Q: Which surface does the binder cover? The target is a Myb/SANT-like domain-containing protein from Aphanomyces invadans, possibly just one domain of it.

Target: MTTSVKRRVFTEREDVLLLTQVSAEMPFLARRGKIMDVWDSVARNLATIGEFDRPQFDGKKAQARFLILLRDHRDNSNASRHASGAAENVTEKTILLDNLCNQVDEAKQEEGRRMTQ

Starting minibinder: SIEEILREIEELYEELKAEGLEPKLLVRYHYPVRTPSGRLRVIPFVIALHDPDGRISREARRRFYRLERRLQRAVREEARRQ

A: The site is a mostly helical surface mixing hydrophobic, amide and acidic side chains, though the starting design has no settled position on it. All structures and outcomes here come from prediction, not measurement. Each trial alters the template, the best design so far, and only improvements are kept.

Q: My colleague expects I43N+A48L+R61K to bind more poorly than the template. Do the predictions agree?

A: Yes. These changes sit in a binder loop, the second strand and the second helix, respectively. Neither design docks reliably, so none can be singled out.

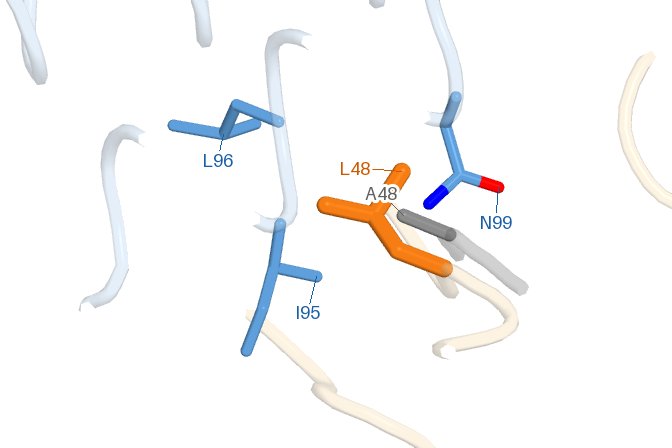
A48L beside target Ile95, Leu96 and Asn99, with the old side chain gray, the new one orange and target residues blue. Here and below, any dashes link polar atoms that lie close in one sampled model; the text follows the consensus of the predictions, so the two can differ.

Q: Will the target be bound less tightly after R28S?

A: Yes, less tightly, as modelled. The binder's first strand loses a long, positive side chain, but with both poses uncertain, no contact explains it.

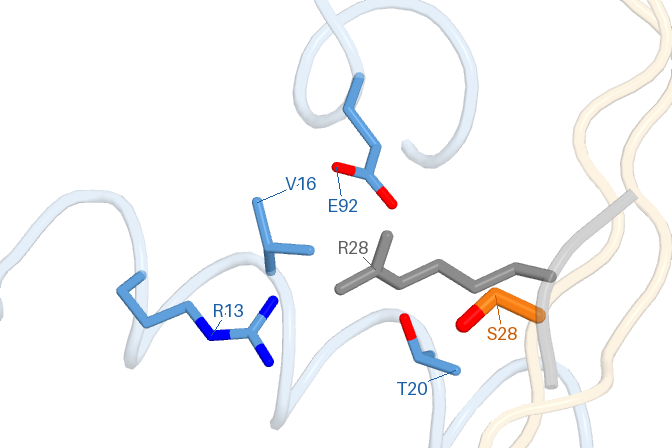
R28S with target Arg13, Val16, Thr20 and Glu92.

Q: I only have budget for improvements. Does R34E qualify?

A: It doesn't; predicted binding is flat. Reversing this loop charge leaves the binder's placement unresolved.

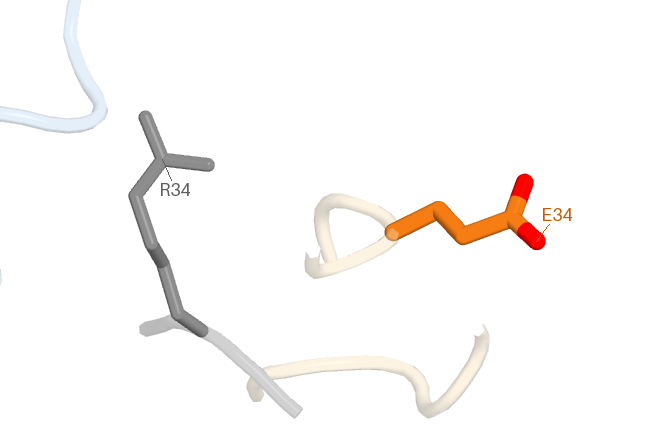
R34E, with the old binder overlaid on the new pose and no target residue close enough to draw.

Q: Does L49E make the binder less effective?

A: Yes, it is predicted to be less effective. Glutamate generally suits strands less well than leucine, which may matter in the binder's second strand, but there are no trustworthy contacts to compare.

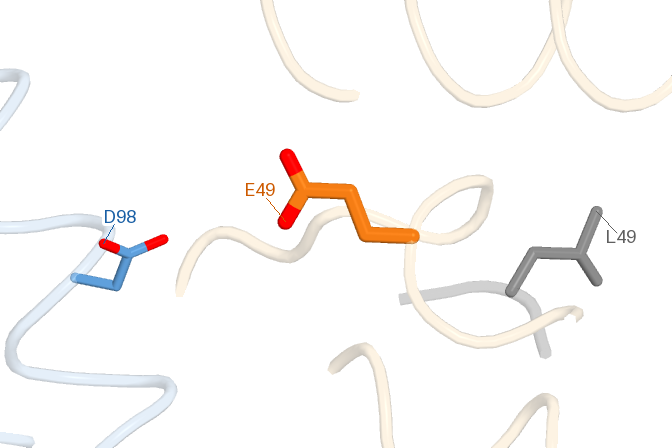
L49E near target Asp98, with the old binder overlaid on the new pose.

Q: Is it correct that R61K alone outperforms the template?

A: Correct, it is predicted to, and it becomes the template. A defined pose appears, with Lys61 in the binder's second helix just grazing target Asn102, too little to explain the gain. The first trial's loss therefore probably involves I43N, A48L or both.

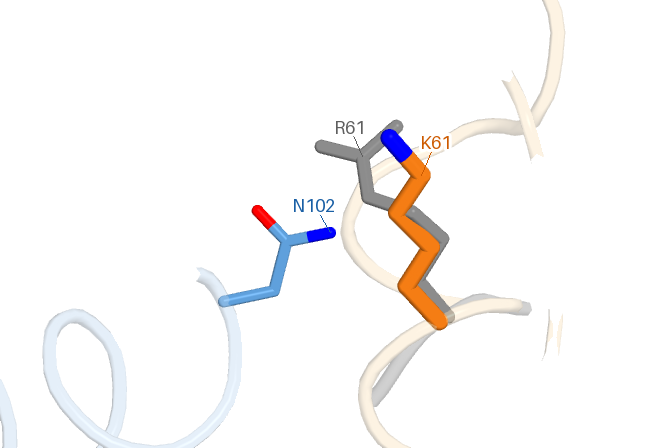
R61K beside target Asn102.

Q: Is my colleague right that L26K binds more poorly?

A: Yes, far more poorly, by prediction. Leu26, on the binder's first strand, rests against target Glu92, Ile95 and Leu96; with lysine, the pose becomes unreliable. Charge is probably costly against those two hydrophobic residues, despite the neighboring glutamate.

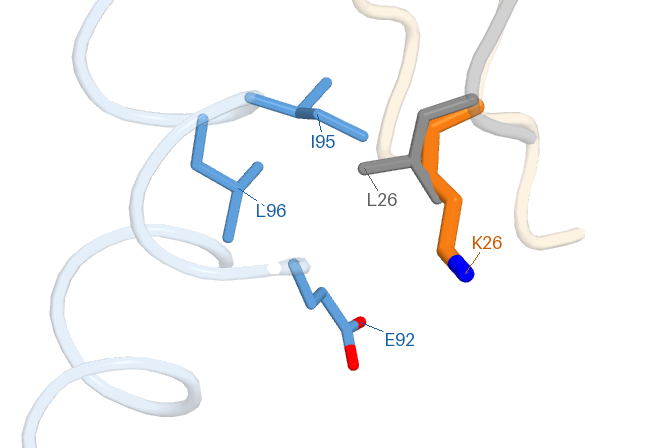
L26K with target Glu92, Ile95 and Leu96.

Q: Will R58L loosen the binder's hold?

A: No, the computed hold is about equally tight. Arg58, in the binder's second helix, hydrogen-bonds to target Gln109, whereas leucine only brushes Glu106. That bond appears dispensable.

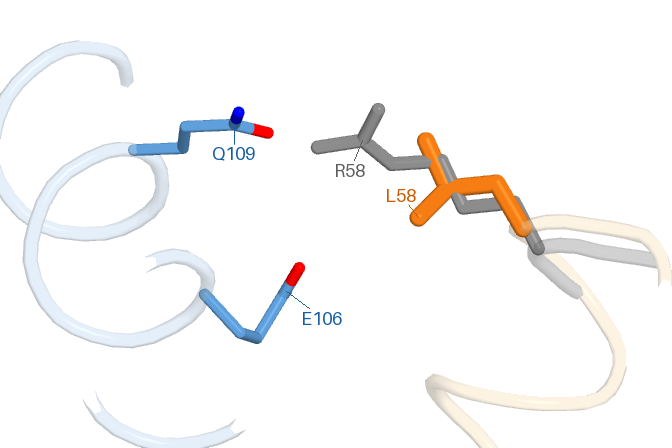
R58L with target Glu106 and Gln109.

Q: Does V33F+R34E+Q72M earn a place in my budget?

A: It doesn't; predicted binding is level. The binder's loop, previously without steady contact here, now skims the target, Phe33 at Asn45 and Glu34 at Arg44 and Asn45. Met72 meets target Ala24 as Gln72 does. Binder Tyr31, Pro32 and His50 gain contacts with Ala24, Ile49 and Val90, respectively, while binder Val46 leaves Ser23. More contacts need not mean a better design.

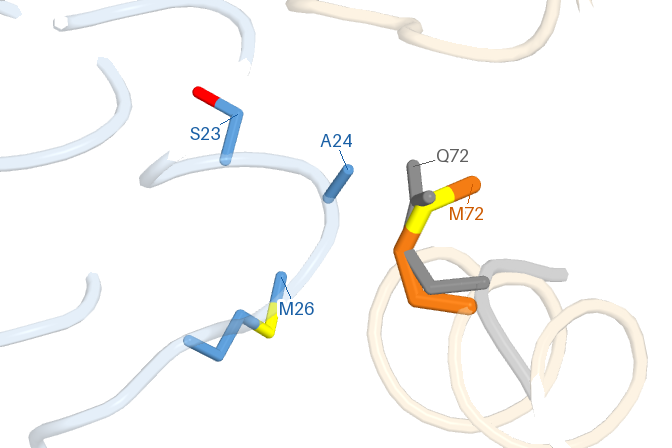
Q72M with target Ser23, Ala24 and Met26.

Q: Does Y65G render the binder less effective?

A: Yes, according to the prediction. Tyr65, in the binder's second helix, lies against target Asn102 and Gln103 and hydrogen-bonds to Asn102. With glycine the docking is uncertain, plausibly because the ring is gone and the helix more flexible.

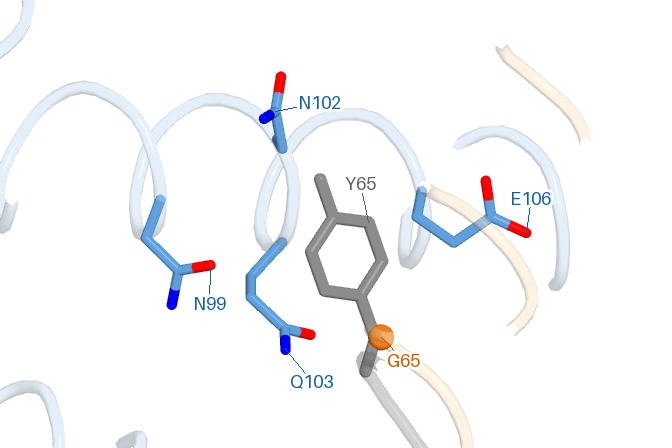
Y65G with target Asn99, Asn102, Gln103 and Glu106.

Q: Is it correct that P36A+S37D+Q72M beats the template?

A: Incorrect; predicted performance is on par. Neither binder loop position holds the target before or after, and Met72 preserves the contact with target Ala24. New hydrogen bonds from binder Tyr65 and Arg69 to target Gln103, both involving backbone, bring no net benefit.

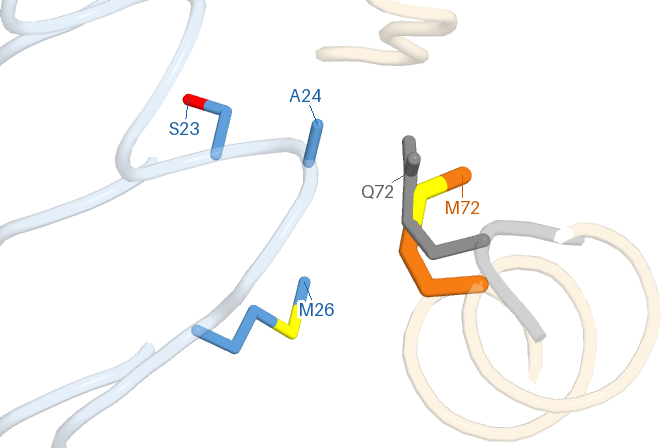
Q72M beside target Ser23, Ala24 and Met26.

Q: My colleague thinks E68K binds more poorly. Your opinion?

A: Predicted binding is indeed far poorer. Glu68, in the binder's second helix, presses against target Met26 and hydrogen-bonds to Asn99 and Gln103. Lysine leaves no dependable pose, perhaps because it is longer and cannot accept hydrogen bonds from those amides.

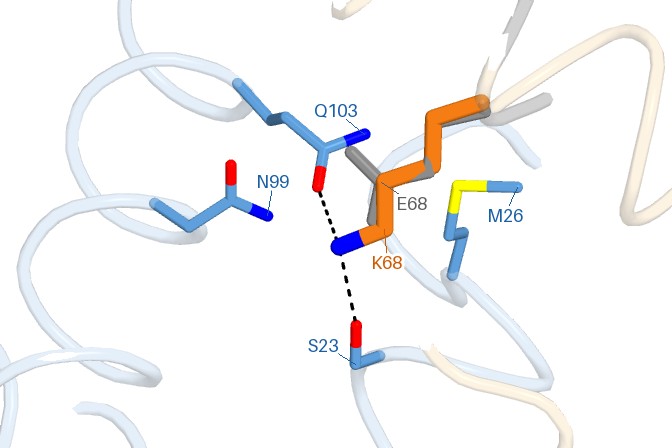
E68K with target Ser23, Met26, Asn99 and Gln103.

Q: Is the target held less tightly after P23V?

A: Yes, less tightly in the prediction, and the pose becomes doubtful. Binder Pro23 has no lasting target contact, so contacts don't explain this. Its rigidity may shape the loop before the first strand.

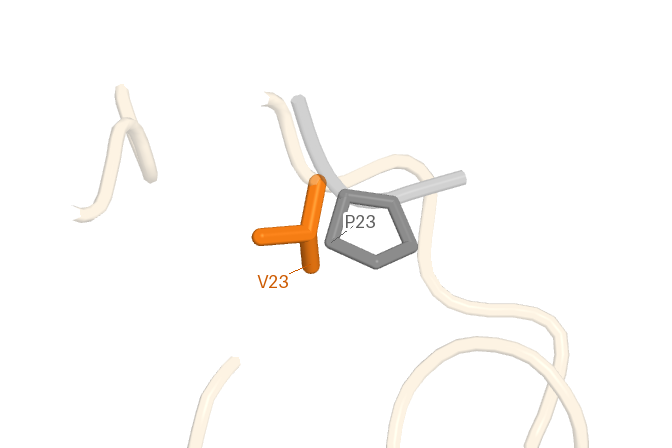
P23V, with no target residue close enough to draw.

Q: Would H30N qualify for my budget?

A: No; computed binding stays about the same. Histidine and asparagine both sit against target Thr20, so this binder loop position seems not to need a ring.

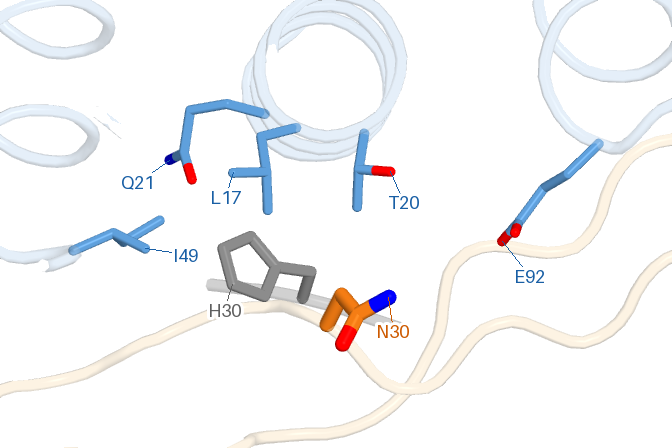
H30N with target Leu17, Thr20, Gln21, Ile49 and Glu92.

Q: Is the binder less effective with R76G?

A: Yes, predictions make it less effective. Arg76 reaches from the binder's second helix to hydrogen-bond with the backbone of target Ala24. Glycine cannot do that and may loosen the helix; the pose is no longer clear.

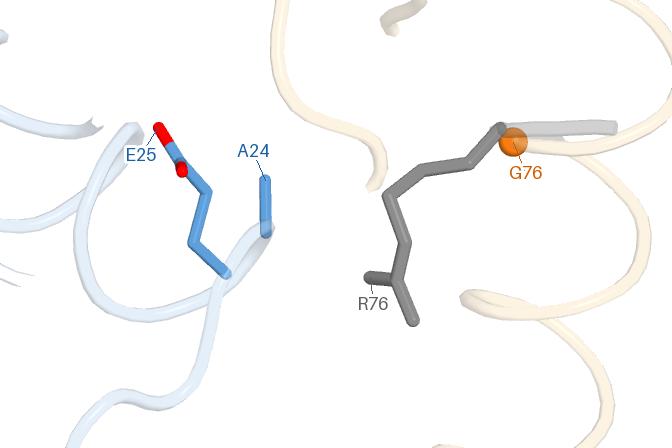
R76G with target Ala24 and Glu25.

Q: Is it correct that T35D+A48L+E68Q outperforms the template?

A: Correct, by a large predicted margin, making this the new template. On the binder's second strand, Ala48 touches target Asn99, while the larger Leu48 also reaches hydrophobic Ile95 and Leu96. Gln68 keeps glutamate's contact with Met26 and hydrogen bonds to Asn99 and Gln103, without the charge. Loop position 35 has no steady contact either way.

The pose also shifts. Binder Tyr31 meets target Ile49, Tyr65 gains a backbone hydrogen bond to Gln103, and Arg69 leans on Gln103. Binder Leu26 leaves Glu92 and Leu96, and Val46 leaves Thr20. Better hydrophobic coverage is a plausible contributor, but no change is isolated, and A48L also appears in the unfavorable first trial.

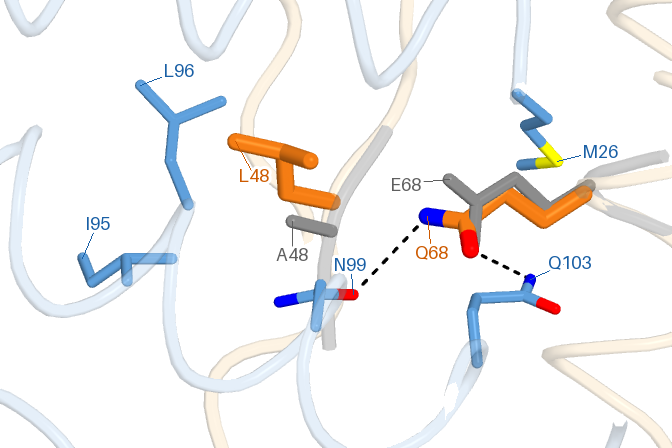
E68Q and A48L with target Met26, Ile95, Leu96, Asn99 and Gln103.

Q: Does Q72E bind more poorly, as my colleague suspects?

A: Yes, predicted binding falls sharply. Gln72, in the binder's second helix, rests on target Ala24, and glutamate unsettles the pose. Since the shapes are similar and neutral methionine seems tolerated, negative charge near target Glu25 is the likely problem.

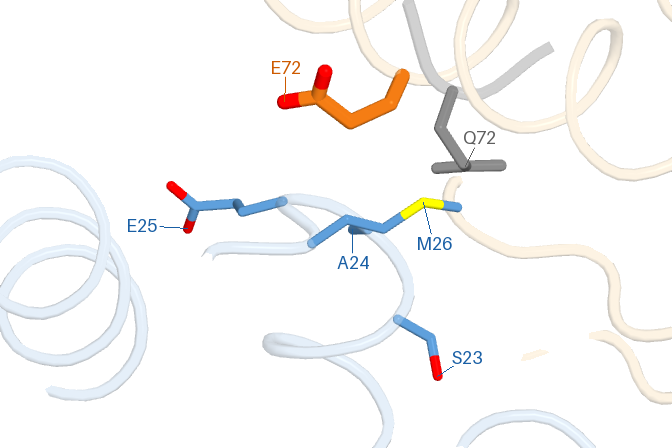
Q72E with target Ser23, Ala24, Glu25 and Met26.

Q: On this template, will R34E make binding less tight?

A: No, predicted binding is tighter, and the change joins the template. Neither side chain steadily touches the target, so contacts offer no explanation. The same change makes little difference on the starting design, so its effect seems to depend on context.

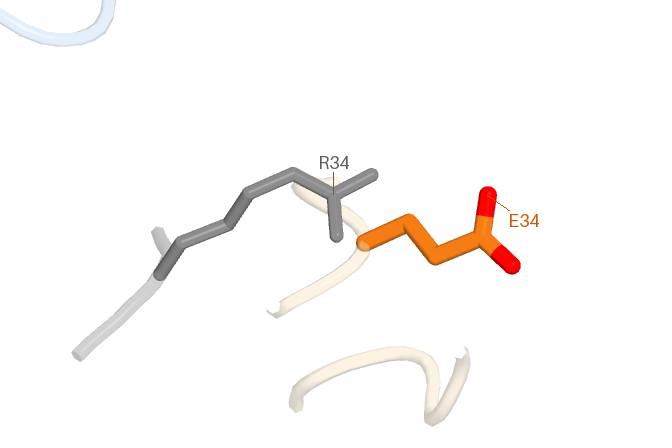
R34E, with the old binder laid onto the new pose and no target residue near enough to draw.

Q: Does Y31F+R62Q+Q68N merit my budget?

A: It doesn't; predicted binding drops steeply and the pose is lost. In the template, Tyr31 only grazes target Ile49, Arg62 forms a salt bridge with Glu106, and Gln68 touches Met26 and bonds to Asn99 and Gln103. Losing arginine's charge or shortening the amide could each hurt, but neither can be separated from removing tyrosine's hydroxyl.

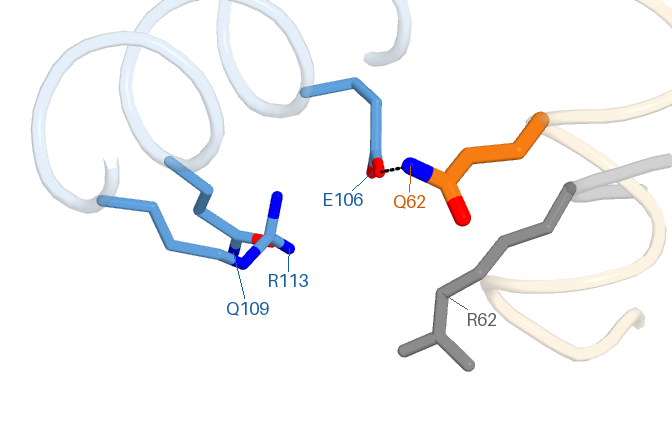
R62Q with target Glu106, Gln109 and Arg113.

Q: Which design comes out best?

A: The one carrying R34E+T35D+A48L+R61K+E68Q, with a confidently modelled interface and far better predicted binding than the start.

Its sequence: SIEEILREIEELYEELKAEGLEPKLLVRYHYPVEDPSGRLRVIPFVILLHDPDGRISREAKRRFYRLQRRLQRAVREEARRQ

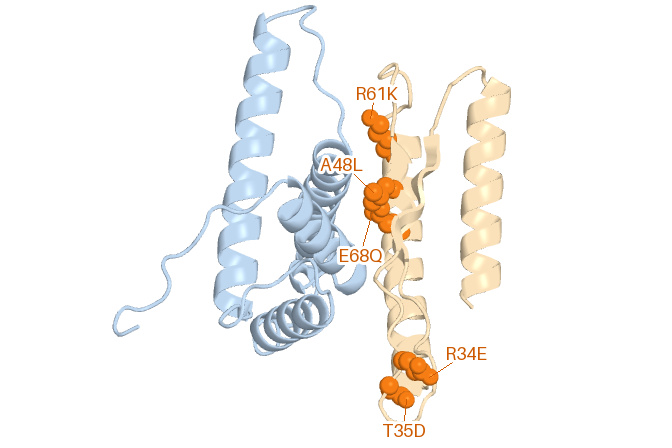
The final complex, with the target pale blue, the binder pale orange and side chains that differ from the start as orange spheres.

Q: What does this target want from a binder?

A: The predictions favor hydrophobic cover for target Ile95 and Leu96, supplied by binder Leu48, with His50 against Val90 and Ile95. Alongside, binder Leu49 makes a backbone hydrogen bond to Asn99, Val46 covers Ser23 and Ala24, and His30 bonds to Gln21.

On the binder's second helix, they favor a large polar ring at 65 for target Asn102 and Gln103, a glutamine-length hydrogen-bond acceptor at 68 for Asn99 and Gln103, and a neutral side chain at 72 over Ala24. Arginines suit the acidic surroundings: binder Arg28, Arg62 and Arg69 pair with target Glu92, Glu106 and Glu110, respectively, while Arg76 bonds to the backbone of Ala24 and Glu25. Several of these roles rest on the modelled structure alone.

In the binder, the predictions favor keeping Pro23 and Arg28, and avoiding lysine at 26 or 68, glutamate at 49 or 72, and glycine at 65 or 76.